# Mutations in a nanobody designed against an M67 family peptidase

The target was an M67 family peptidase, or possibly one domain of it, from Candidatus Marinimicrobia.

Target sequence: MLTLNNDTSKSMQEHALATFPEECCGFLFGSFEDDKVSVEDVNIVENNHPDQKARRFLISPEDYMKAEKYADENGLTLVGVYHSHPNHPAMPSETDRLAAMPGFTYIIHSIMDGEPADVTAWELEEDRSKFRAVEIVNNEE

Starting nanobody: QVQLQESGGGLVQAGGSLRLSCAASGNEAYYPLMGWYRQAPGKEREFVAAIRLYGVTYYADSVKGRFTISRDNAKNTVYLQMNSLKPEDTAVYYCASFIMMYWGQGTQVTVSS

Structure prediction before any mutation:
């Protein structure tokens, strides 16, 4: 189960809309509790994919390092990544699976014709063969 | 780029212990998520354990409770403490940076019955 609040949900949606028709990406920060992920903060990251930003995103090694340091400085944990699917369903691709990091949760924002559509969350199975769906719960603070 | 150097492999009897080390050098941007894969003869390479820069750990179910991953950031070194070893743990163990999937040369671990 993944918990979002309204501020983080809005930030991701605004970012995905602003970059349409290109994929956006960013980091999720928060905590783990038992089998639950709590997202408390998000940071925007520039999509560094060299040529196919409409269908791909790439986060640089330096951005991962910065995100780890940010999380530590703020008493948070880097818990995952979000990205957008312009004009495609909020379903992880084979490219998403191959790029997935151990222990990360992935949020996908679908934007269809410039309008927000589905939002989904995914975690890679232990054997890395596929993603499993994670329930998103929006909590009011 | 990053260079990864494993050490600590060897031959051990079932129930025994080994400690693997992986020293990393080069671009530190690749250090935030490091760990271990292993490959047994005739099998695909499989995930063993990973550790984040600030200590969050992940384990394959087959090694939970027996293996402990740790790191010393001052030395840029990641360790895998392997306890209660079984013949099924026999494999080449590869240190990895999970950022862009860099690999070391591997170190052989052999667990005899």

The target site comprised a helical face (P61, E62, Y64, M65, E68, K69, D72), strand residue L78, and loop residues including M101, P102, G103, F104 and E126. Numbering was sequential along each chain and followed no antibody scheme.

All structures and binding effects were model predictions, and experiments might show otherwise. Each design was made by mutating the current lead, initially the starting nanobody, and was compared with it.

## Y30→D, Y54→F and Y58→N

This combination was predicted to be harmful and was dropped. Binder Y30 had rested on target P61, Y54 on target E68 and D72, and Y58 on target G103. The mutant could not be placed reliably, and no single mutation could be blamed.

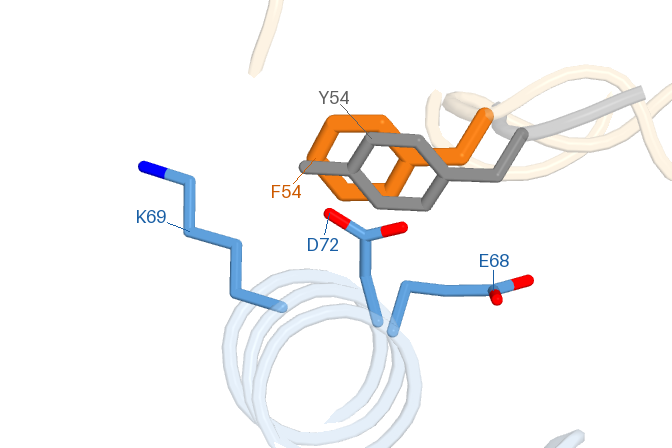
Y54→F near target E68, K69 and D72, with the old side chain gray, the new one orange and target residues blue. Each close-up shows one of several predicted models, with close polar atoms joined by dashes; only those that persist from model to model count as bonds in the text.

## Y30→D

Alone, Y30→D also made the nanobody less likely to bind, by the model, and was not kept. No dependable pose emerged. Aromatic rings stack well on proline, so the starting interface may have relied on binder Y30 covering target P61.

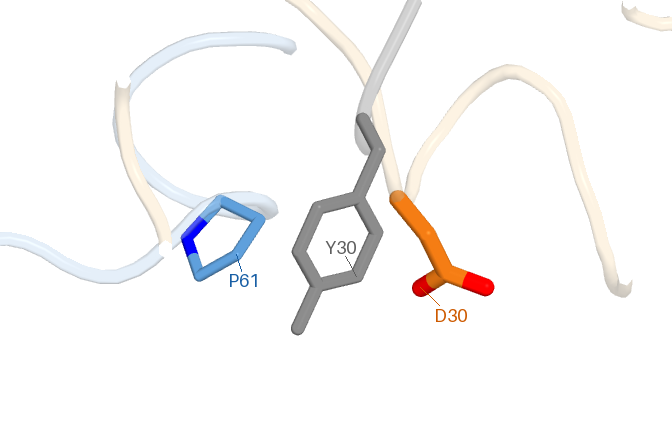
Y30→D beside target P61.

## P32→V, Y54→F and F98→L

These mutations were predicted to be helpful, and the design became the current lead. In CDR1, P32 had touched only target M65, whereas V32 also reached target Y64 and E68. In CDR2, F54, lacking the tyrosine hydroxyl, kept target E68 and D72 and added K69. In CDR3, L98 took over the contact with target P102.

Binder N27 also gained a hydrogen bond to target E62, and binder A29 reached target M65. Fuller coverage of the helix may explain the gain, although no mutation was isolated.

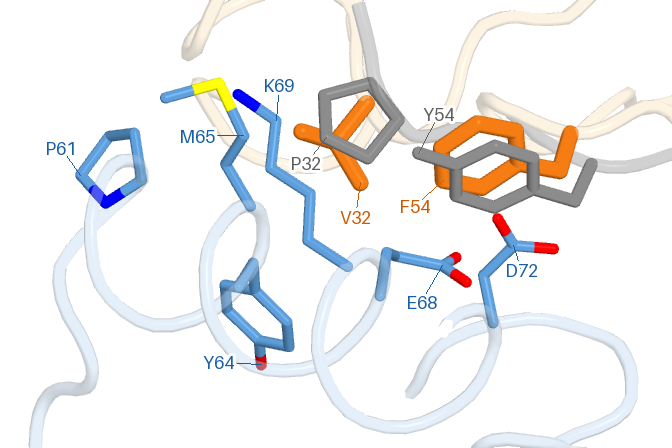
Y54→F and P32→V with target P61, Y64, M65, E68, K69 and D72.

## A29→N and Y58→A

The pair was predicted to be harmless but no improvement, so the current lead stood. Binder N29 met target P61, E62 and M65 just as alanine had, while the short A58 lost target G103. Binder L53 gained target M65 as binder E28 lost it, and the hydrogen bond from binder N27 disappeared. A ring at position 58 appeared dispensable.

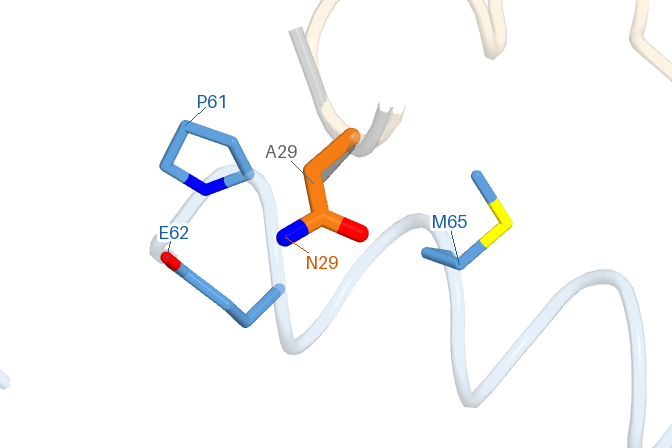
A29→N against target P61, E62 and M65.

## Y58→N

With Y58→N, the nanobody was more likely to bind, by the model, and the mutation was carried forward. Tyrosine had lain against target G103, whereas asparagine only grazed target P102 and G103. A smaller polar residue may sit more easily beside this loop's backbone, but the contacts alone did not explain the gain.

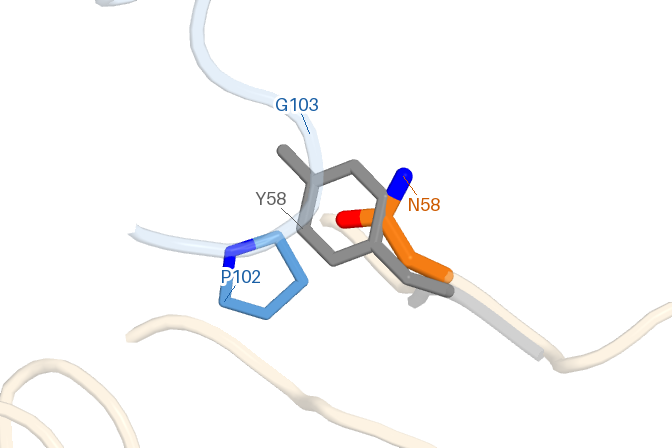
Y58→N beside target P102 and G103.

## L33→S, L53→R and Y59→Q

This set was predicted to be very harmful and was discarded. Binder L33 had contacted target M101, L53 had contacted target E68, and Y59 had brushed target E126. The mutant's placement was uncertain. Replacing leucine with a small polar residue beside methionine plausibly cost hydrophobic packing, though the other mutations may have contributed.

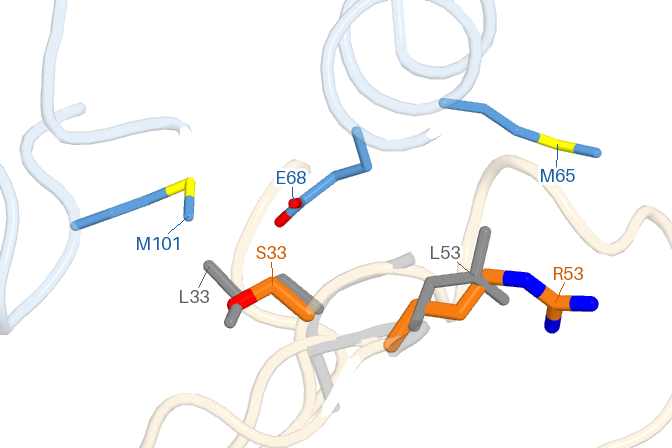
L53→R and L33→S with target M65, E68 and M101.

## V32→I, L53→Q and M100→D

By the model, this design was far less likely to bind, and it was set aside. Binder V32 had sat against target Y64, M65 and E68, L53 against target E68, and M100 lightly against target P61. Without a reliable pose, crowding at position 32 could not be distinguished from the cost of making the other two residues polar.

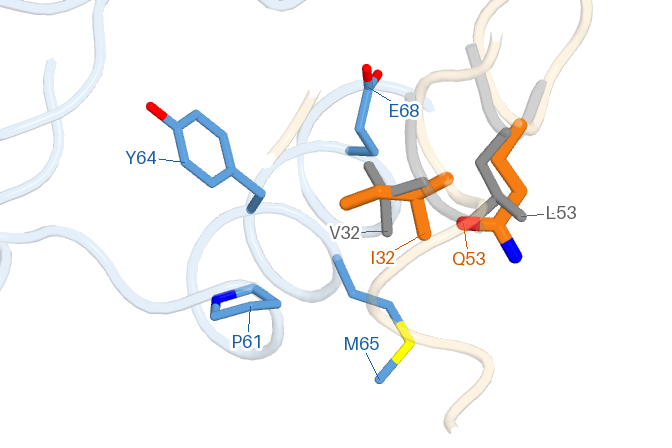
V32→I and L53→Q near target P61, Y64, M65 and E68.

## L33→I and N58→I

These mutations were predicted to be neutral and were not adopted. Binder I33 retained target M101 and added F104, while I58 settled on target G103, which asparagine had only skimmed. Binder I99 gained target M101, but binder A29 lost target M65. Extra contact with the loop thus brought no net predicted benefit.

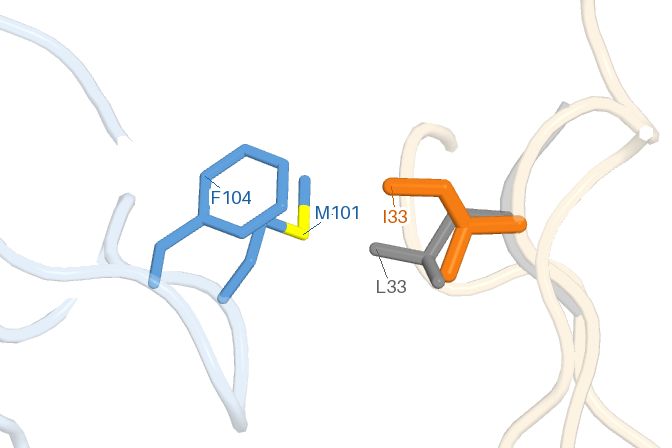
L33→I beside target M101 and F104.

## R52→W

R52→W was predicted to be harmful, so arginine stayed. Binder R52 had packed against target E68 and F104, formed a salt bridge with E68, and hydrogen-bonded to the target backbone at L78 and G103. Tryptophan contacted target Y64, E68, L78 and F104 but made none of those polar interactions.

Binder N27 also lost its hydrogen bond, while binder F54 gained a backbone hydrogen bond to target E68 and binder I99 reached target M101. Broader packing apparently could not replace arginine's charge and hydrogen-bond donors.

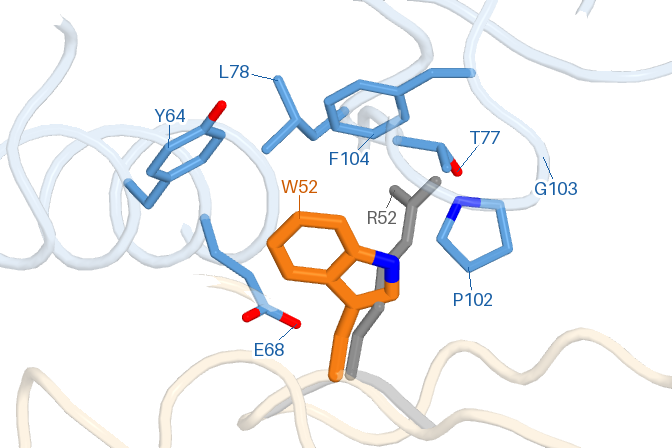
R52→W among target residues including Y64, E68, L78, G103 and F104.

## Y30→D and L33→I

Together these mutations were predicted to be helpful, and both entered the current lead. Binder I33 contacted target Y64, M101 and F104, where leucine had reached only M101. D30 kept little of tyrosine's contact with target P61. Binder A50 and N58 closed on target P102 and binder D61 on target E126, while binder V32 lost target E68.

The β-branched isoleucine may have bridged the target's helix and loop, making the once useful Y30 dispensable. However, L33→I had brought no gain alongside N58→I, so the credit belonged to the pair.

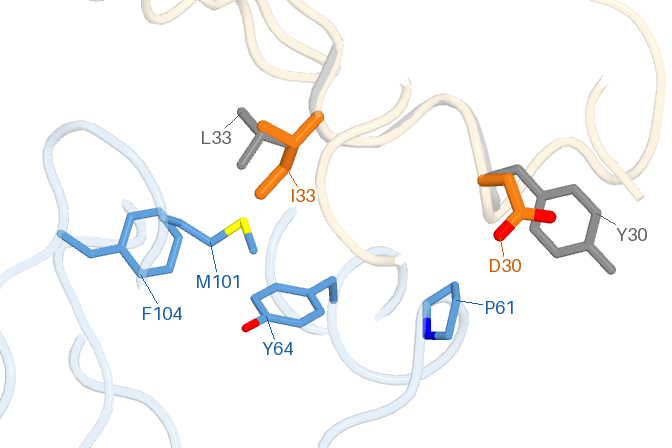
L33→I and Y30→D with target P61, Y64, M101 and F104.

## Y31→F, I99→F and M100→G

This design was much less likely to bind, by the model, and was rejected. Neither residue at binder position 31 made a lasting target contact. Binder F99 lay on target M101 and P102, whereas I99 had covered target P61 and Y64, and G100 lost methionine's contact with target P61.

Despite gains elsewhere, including binder L98 on target P61, binder I33 lost target Y64 and F104, and binder A50 lost target P102. The altered CDR3 may have unsettled the central packing.

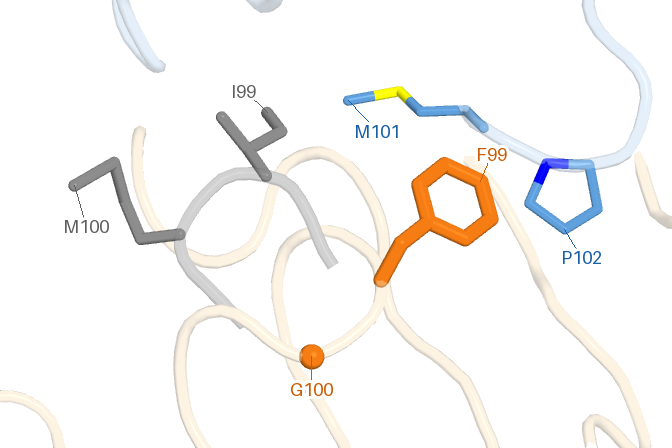
I99→F and M100→G near target M101 and P102, with the old binder superimposed on the new pose.

## V32→L and M100→Y

The two enlargements were predicted to be very harmful and were not retained. Their partners were unchanged: target Y64 and M65 for position 32, and target P61 for position 100. Yet binder A29, I33 and A50 lost target E62, Y64 and P102, respectively. The added bulk may have held neighboring residues off the surface.

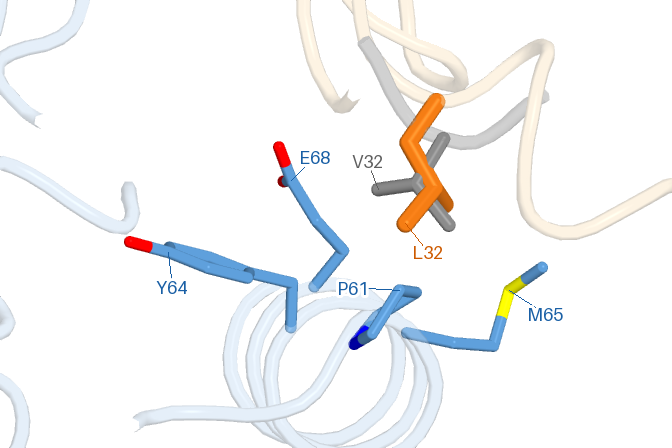
V32→L against target P61, Y64, M65 and E68.

## I33→V, R52→Y and F54→W

Binding became far less likely with these mutations, by the model, and the current lead remained. No trustworthy pose was obtained. All three positions had been well engaged: I33 with target Y64, M101 and F104, R52 with target E68, L78 and F104, and F54 with target E68, K69 and D72. Losing arginine probably contributed, given the result for R52→W.

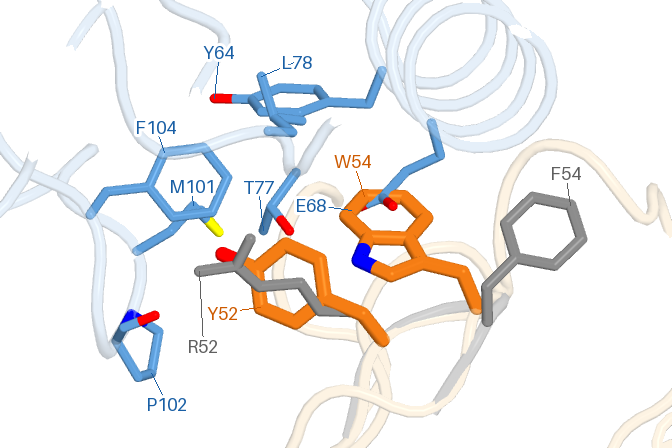
R52→Y and F54→W near target Y64, E68, L78 and F104, with the variant superimposed on the earlier pose.

## A29→L, I33→T and L98→G

This trio was predicted to be strongly harmful and was dropped. Binder A29 had fitted against target P61, E62 and M65, I33 between the target's helix and loop, and L98 against target P102. The mutant had no well-defined pose. Threonine and glycine offered less nonpolar surface, and leucine may have crowded the helix, but these effects were not separated.

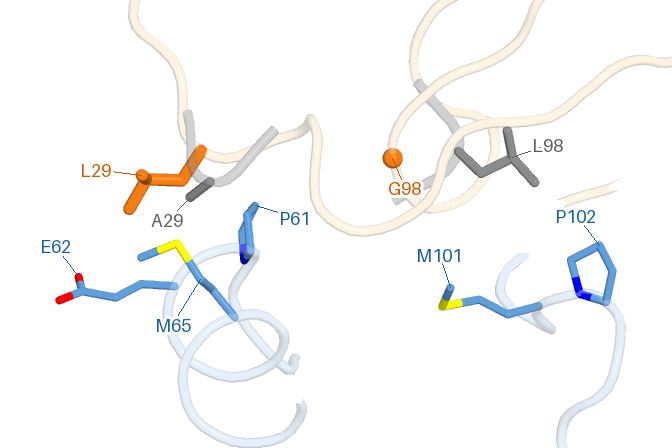
A29→L and L98→G with target P61, E62, M65, M101 and P102.

## L53→R

L53→R left the nanobody less likely to bind, by the model, and leucine was kept. Leucine had lightly touched target M65 and E68. Arginine lay on M65 without forming a salt bridge to E68. Binder I99 gained target M101, but binder A29 lost target M65 and binder I33 lost target Y64. The long, charged side chain may have disturbed packing without a compensating ion pair.

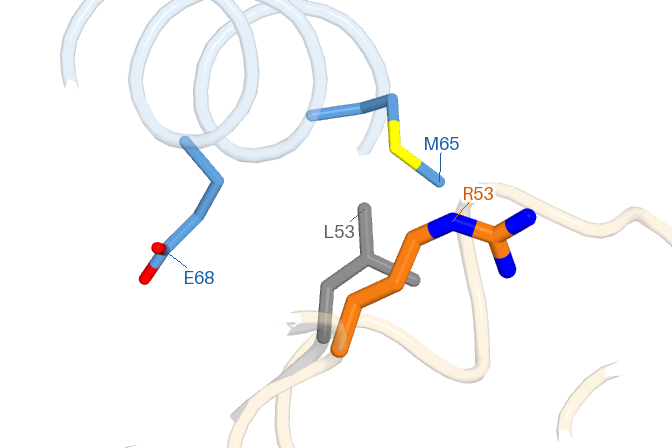
L53→R beside target M65 and E68.

## D30→Y, N58→F and I99→F

These aromatic mutations were predicted to be very harmful and were discarded. Binder Y30 regained target P61, F58 contacted target G103 instead of P102, and F99 added target S60 to P61 and Y64. Binder A50 lost target P102. The contacts did not readily explain so large a decline, although both designs containing I99→F fared poorly.

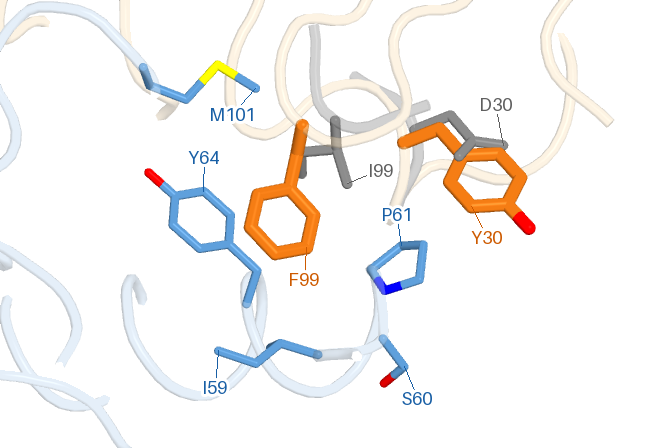
I99→F and D30→Y with target I59, S60, P61, Y64 and M101.

## L53→E and L98→E

The two glutamates made binding much less likely, by the model, and were not adopted. Binder L53 had been at the edge of target M65 and E68, and L98 had covered target P102. The mutant could not be positioned with confidence. Repulsion from target E68 and burial of a charge against proline were both plausible costs.

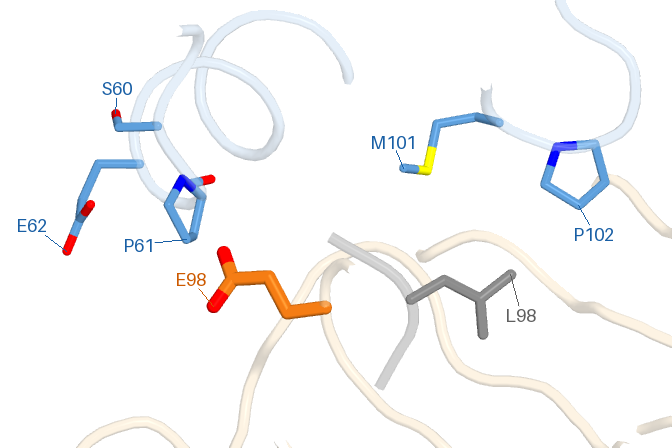
L98→E near target S60, P61, E62, M101 and P102, with the variant superimposed on the earlier pose.

## Final design: Y30→D, P32→V, L33→I, Y54→F, Y58→N and F98→L

The best design carried these six mutations. By the model, it was far more likely to bind than the starting nanobody, and its interface was predicted with confidence.

Final sequence: QVQLQESGGGLVQAGGSLRLSCAASGNEADYVIMGWYRQAPGKEREFVAAIRLFGVTNYADSVKGRFTISRDNAKNTVYLQMNSLKPEDTAVYYCASLIMMYWGQGTQVTVSS

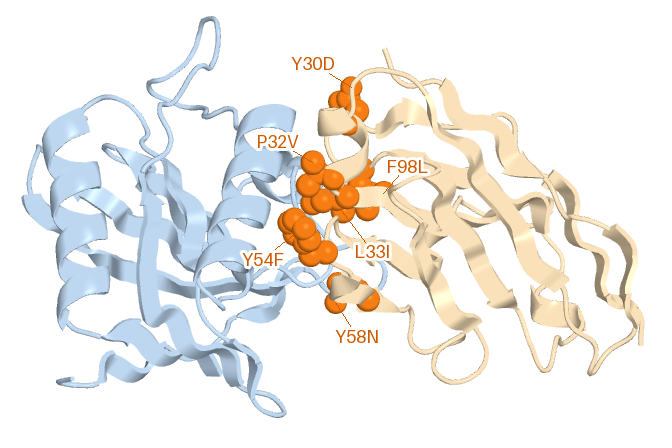
The final complex, with the target pale blue, the binder pale orange and side chains differing from the start as orange spheres.

The predictions favored moderately sized hydrophobic side chains spanning the target's helix and loop. These were binder V32 on target Y64 and M65, I33 on target Y64, M101 and F104, L98 on target P102, and I99 on target P61 and Y64. Binder A29, F54 and M100 extended coverage of the helix, while framework residues F47 and A50 flanked target P102.

Among polar residues, the predictions favored arginine at binder position 52, beside target E68 and hydrogen-bonded to the target backbone at L78, and asparagine over tyrosine at binder position 58. Aspartate at binder position 30 depended on context and was accepted only in a remodelled interface containing I33.

They disfavored an aromatic residue at binder position 52 and arginine at 53. With less certainty, because the mutations came in groups, they also disfavored extra bulk at binder positions 32, 99 and 100, polar residues at 33 and 53, and glycine or glutamate at 98.